The target is the GST C-terminal domain of glutathione S-transferase 2 from Saccharomyces cerevisiae.

Target sequence: TPLEKGVIHMMNKRAELELLDPVSVYFHHATPGLGPEVELYQNKEWGLRQRDKALHGMHYFDTVLRERPYVAGDSFSMADITVIAGLIFAAIVKLQVPEECEALRAWYKRMQQRPSVKKLLEIRSKSS

Starting minibinder sequence: MYFLRFLQNLYADVYNPFISKKSKGLLSKAKIKEYEEFLRPLKQLVNVIADLIQEWREEYGDDFN

This is the structural model for those sequences.
């Protein structure tokens, strides 16, 4: 329905702005290794603030998932896909979901049973 | 979709300097491994996003897109 599509779009946008974008800024500005290779003028304070923003984003989605089985409601949607992408990207840059985010972690385990996600995790565990 | 393009652009921004520096012999074995361990899962993530969208469509139809 139009209302359901609106909620999905809103939650998808929140995941992009409050998880994906901050993780990327953190990678570019405050991580060692490859960040300096792609970011000419690192601003470490800015990068660390964005890491904190990403962590606050994870806490937000944790509160959402305490109340509903999926990010935008009772059904899997594009909003869930974006949060999955954000958490996997965060893991790539070595930013972990806080232990106190129990609902988010439980939801993430459920998402890891989906074939596409399971396939990716199998590849990473084998270190090809 | 914004995050797919976002991740594709990030991949290119890391990949292009990697290939350039590697072809010039400017990278240690450790640095090559560091690039590869970042680039491989990032490219795979982009592919997983497409698969997840397809899974969503099969589960709930084409209603969203």

All structures and effects on binding described here are computed predictions, not laboratory measurements.

If the binder undergoes R40K and E58D, its complex with the target is predicted to form about as readily. Both edits lie on helix 2. Arg40 only grazes target Ser127, and Lys40 has no lasting contact, nor does either acid at position 58. These positions appear peripheral, and the starting design remains the incumbent.

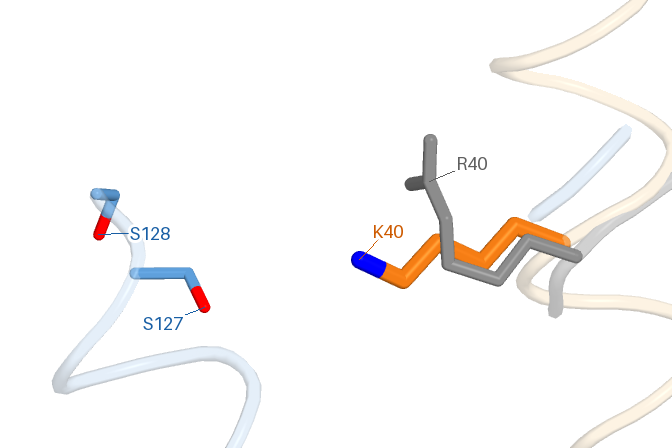
R40K beside target Ser127 and Ser128, with the old side chain in gray, the new one in orange and target residues in blue. Only one of the repeated predictions is pictured each time, with dashes for its possible hydrogen bonds; the discussion ignores those that don't recur across predictions.

In the A12S and R40K variant, predicted recognition of the target is intact. Position 12 on helix 1 stays clear of the target as alanine or serine, so the added hydroxyl has no partner there. Lys40 again gives up only a faint touch on target Ser127. Neither edit is kept.

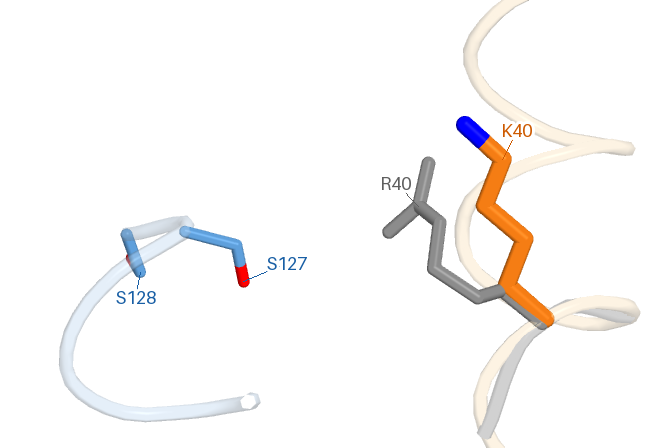
R40K near target Ser127 and Ser128.

Status of L10V with R40T: modelled affinity is retained from the incumbent. On helix 1, Leu10 lies against target Phe27 and Phe89, while the shorter valine reaches only Phe89. Thr40 has no stable contact. A smaller hydrophobic residue seems adequate at position 10, but the incumbent stands.

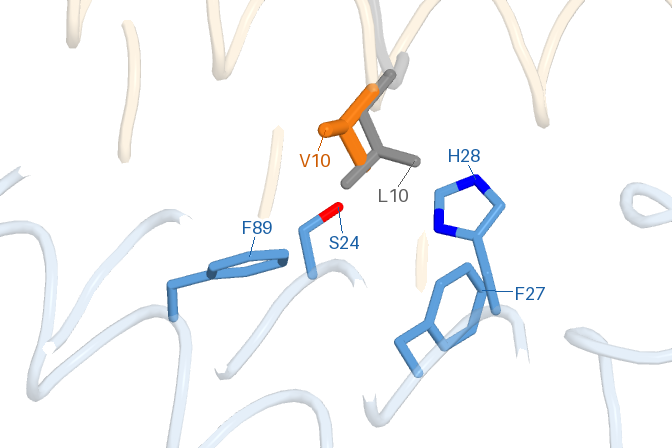
L10V among target Ser24, Phe27, His28 and Phe89.

If you make K21R and E34Y, predicted binding probably goes down. Arg21 on helix 1 preserves the lysine's salt bridge to target Glu37. On helix 2, Glu34 rests against target Leu34, which the bulkier tyrosine only brushes. That looser fit may contribute, although the two edits are not separated. Both are dropped.

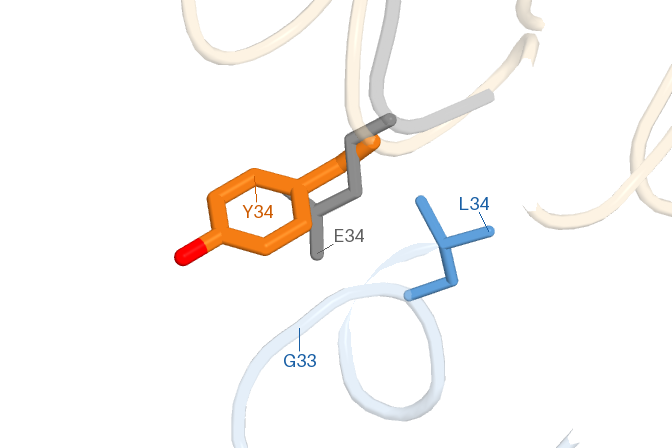
E34Y beside target Gly33 and Leu34.

With Y35F and R40K, the complex is expected to form as readily as the incumbent's. Either ring at position 35 on helix 2 meets target Leu34 and Glu37, suggesting that the hydroxyl is dispensable. Here Lys40 hydrogen-bonds to target Ser127, without evident benefit. The incumbent is unchanged.

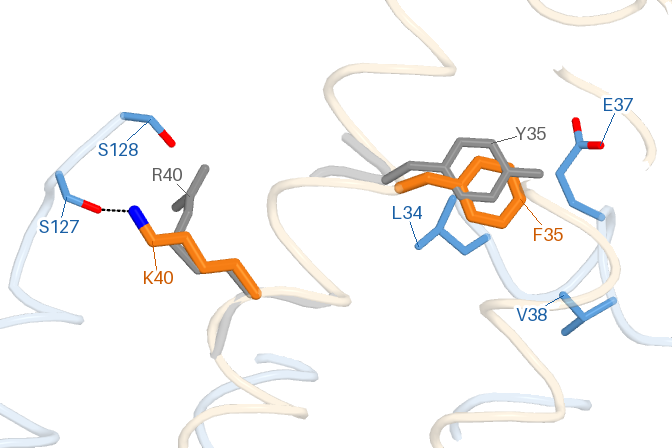
Y35F and R40K with target Leu34, Glu37, Val38, Ser127 and Ser128.

In the L10N and L45I variant, computed recognition is poorer. Asn10 still touches target Phe89 but exchanges packing against Phe27 for a hydrogen bond to Ser24. On helix 2, Ile45 keeps the leucine's contacts with target Ile88 and Phe89 and adds Ile92. Burying a polar amide beside aromatic rings is a plausible cost, though the altered branching at position 45 could also matter. Neither edit advances.

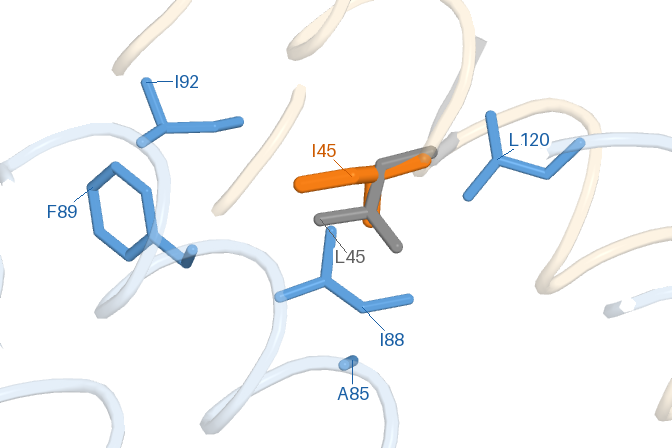
L45I among target Ala85, Ile88, Phe89, Ile92 and Leu120.

Status of F3V with W56Y: predicted affinity is improved over the incumbent. Phe3 on helix 1 spans target Leu20, Met78, Ile81, Thr82 and Ala85, of which valine retains only Leu20. On helix 2, Tyr56 stays against target Ser77 and Met78 but lacks the tryptophan's packing with Phe76 and Ile81 and its hydrogen bond to the Phe76 backbone. These losses do not explain the gain; perhaps smaller side chains let the helices settle more comfortably. Both edits enter the incumbent.

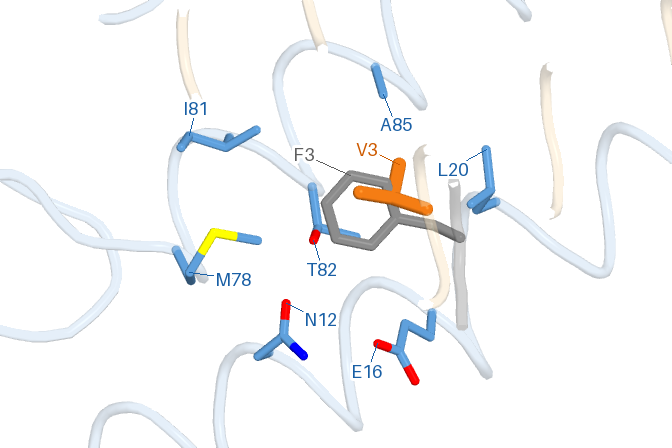
F3V with nearby target residues, including Leu20, Met78, Ile81, Thr82 and Ala85.

If you make D13E, Y35F and V48L, modelled binding goes up slightly. Asp13 on helix 1 merely skims target Val38, whereas the longer glutamate lies against target His28 and hydrogen-bonds to it. Leu48 on helix 2 adds target Ser116 to the valine's contacts with Val117 and Leu120, and binder Phe35 keeps the tyrosine's partners. Extra reach at position 13 or 48 may account for the small gain. All three edits are carried forward.

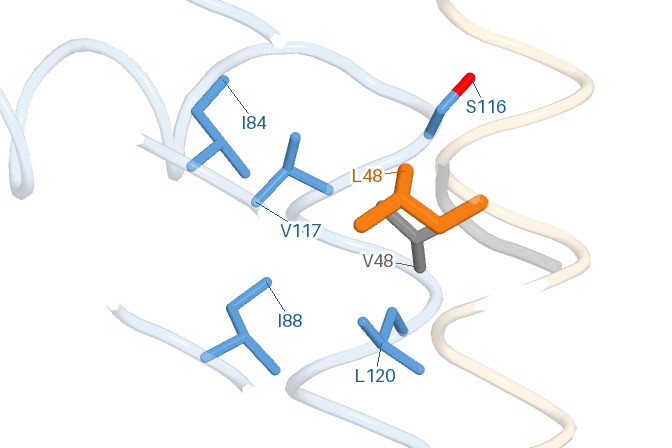
V48L among target Ile84, Ile88, Ser116, Val117 and Leu120.

If the binder undergoes L10I and R40L, the complex is predicted to form about as readily. Like valine earlier, Ile10 holds target Phe89 and lets go of Phe27, which again suggests some latitude among aliphatic side chains. Leu40 finds no regular partner. The incumbent stays.

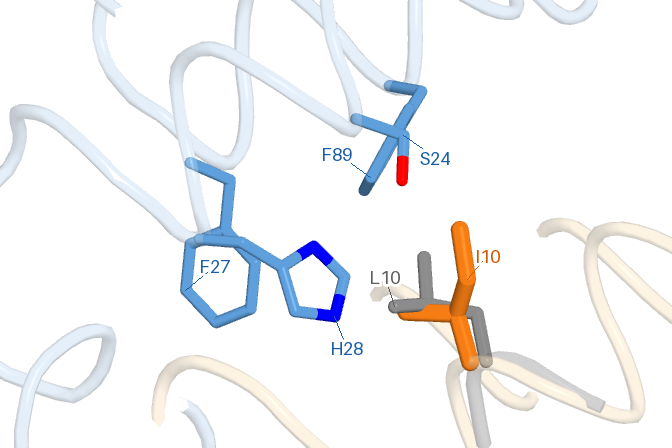
L10I near target Ser24, Phe27, His28 and Phe89.

In the E34I and Y56I variant, expected recognition is intact. Ile34 maintains contact with target Leu34 but not Gly33. Ile56 trades target Met78 for Phe76 while keeping Ser77 and Ile81, both of which Tyr56 touches in the current incumbent. Neither the charge at position 34 nor the ring at 56 appears essential. The edits are not adopted.

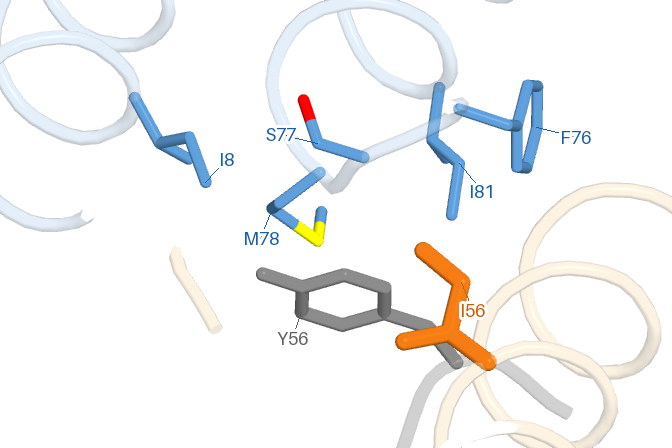
Y56I with target Ile8, Phe76, Ser77, Met78 and Ile81.

Status of M1S with P17V: computed affinity is improved over the incumbent. At the binder's N-terminus, serine has only a glancing contact with target Met78, where methionine packed. Position 17 skirts target Glu37 and Val38 before and after, so direct contacts offer little explanation. Replacing proline restores a backbone NH within helix 1 and may steady it, and binder Glu13 now also meets target Val38. Neither edit is tested alone here, and the pair joins the incumbent.

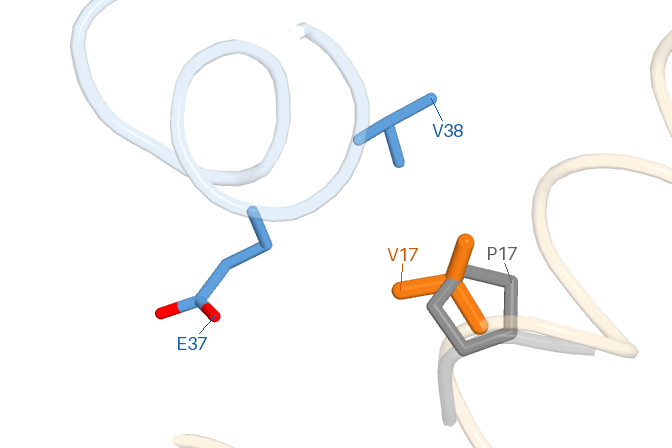
P17V beside target Glu37 and Val38.

If you make V14K and R40L, predicted binding goes down. Val14 on helix 1 nestles against target Phe27 and Val38. Lysine leaves both for target Leu34 and a salt bridge with Glu39, while binder Glu13 loses its hold on target His28. Leu40 again makes no lasting contact and was tolerated earlier, so the likelier cause is a long, charged residue at a hydrophobic site. Both edits are discarded.

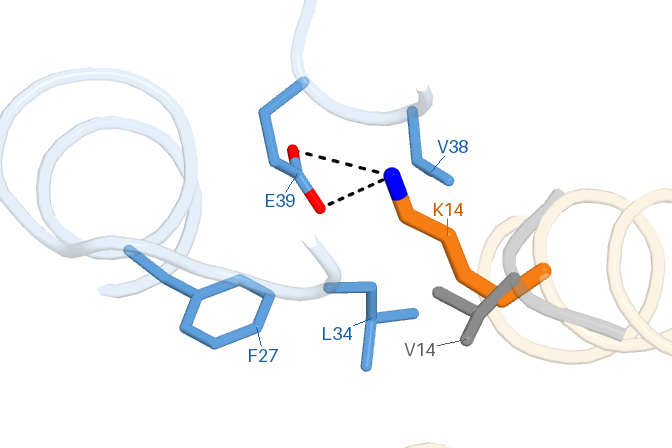
V14K among target Phe27, Leu34, Val38 and Glu39.

With L10W and Q44Y, the complex is expected to form far less readily. The incumbent's Leu10 touches target Phe89, while tryptophan also presses against Val23, Ser24, Phe27 and His28. Binder Val14 loses target Val38. On helix 2, Gln44 leans on target Leu120, but tyrosine only grazes Leu120 and Arg124. The indole may wedge helix 1 out of place despite its wider contacts, although Tyr44 could share the cost. The incumbent stands.

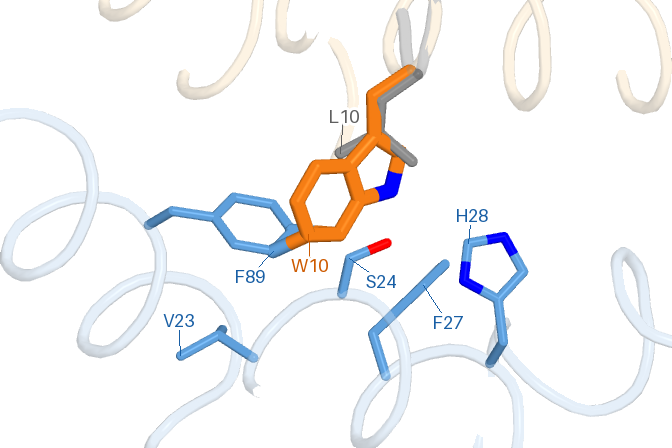
L10W among target Val23, Ser24, Phe27, His28 and Phe89.

In the S1M and P41N variant, modelled recognition is intact. Asn41 on helix 2 meets target Ile92 as proline does, and the restored Met1 has no stable contact. This tolerance of methionine hints that P17V mattered more than M1S in their shared gain, though P41N clouds the comparison. Neither edit is kept.

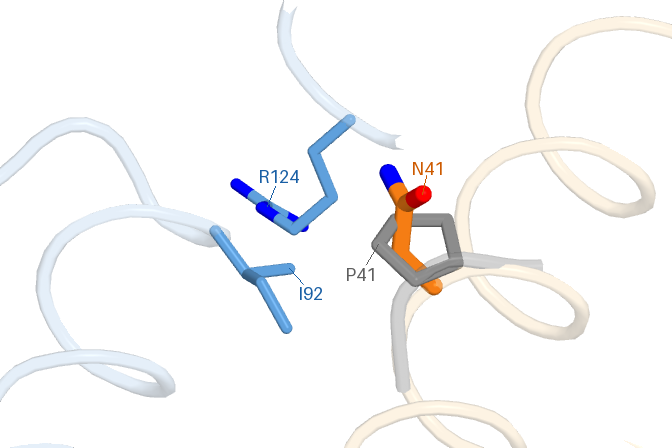
P41N beside target Ile92 and Arg124.

The best design overall carries M1S, F3V, D13E, P17V, Y35F, V48L and W56Y. It is predicted to bind far better than the start, and its interface is modelled with confidence.

Final sequence: SYVLRFLQNLYAEVYNVFISKKSKGLLSKAKIKEFEEFLRPLKQLVNLIADLIQEYREEYGDDFN

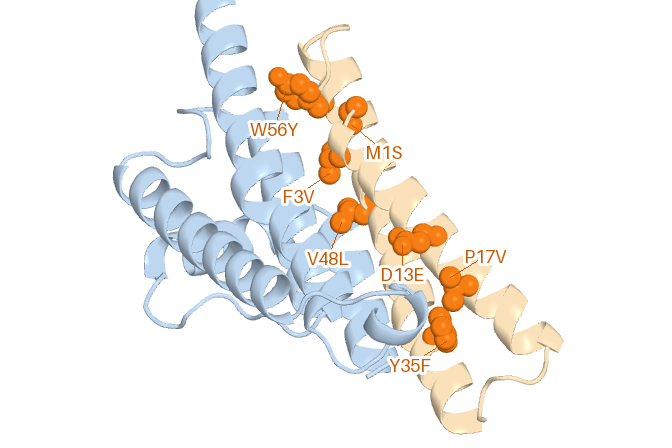
The final complex, with the target in pale blue, the binder in pale orange and side chains that differ from the start as orange spheres.

The predictions favor two binder helices presenting a hydrophobic face to this target. On helix 2, Phe38 covers target Phe27, Leu34 and Ile92, and Leu45 meets target Ile88 and Phe89. Binder Leu48, Ile49, Leu52 and Ile53 extend that face across target Met78, Ile81, Ile84, Ala85, Val117 and Leu120. On helix 1, modest aliphatic residues suit position 10, against target Phe89, and position 14, against target Phe27 and Val38. Binder Val3 and Tyr56 together are preferred to the larger phenylalanine and tryptophan.

Around this core, the favored design pairs binder Glu13 with target His28, binder Lys21 and Lys31 with target Glu37, and binder Glu55 with target Arg114. Valine appears preferable to proline at binder position 17, while positions 12, 40 and 58 seem tolerant of the edits tried. As far as combined edits can show, the predictions favor avoiding a polar or very bulky residue at position 10, lysine at position 14 and, less certainly, binder Arg21 together with Tyr34.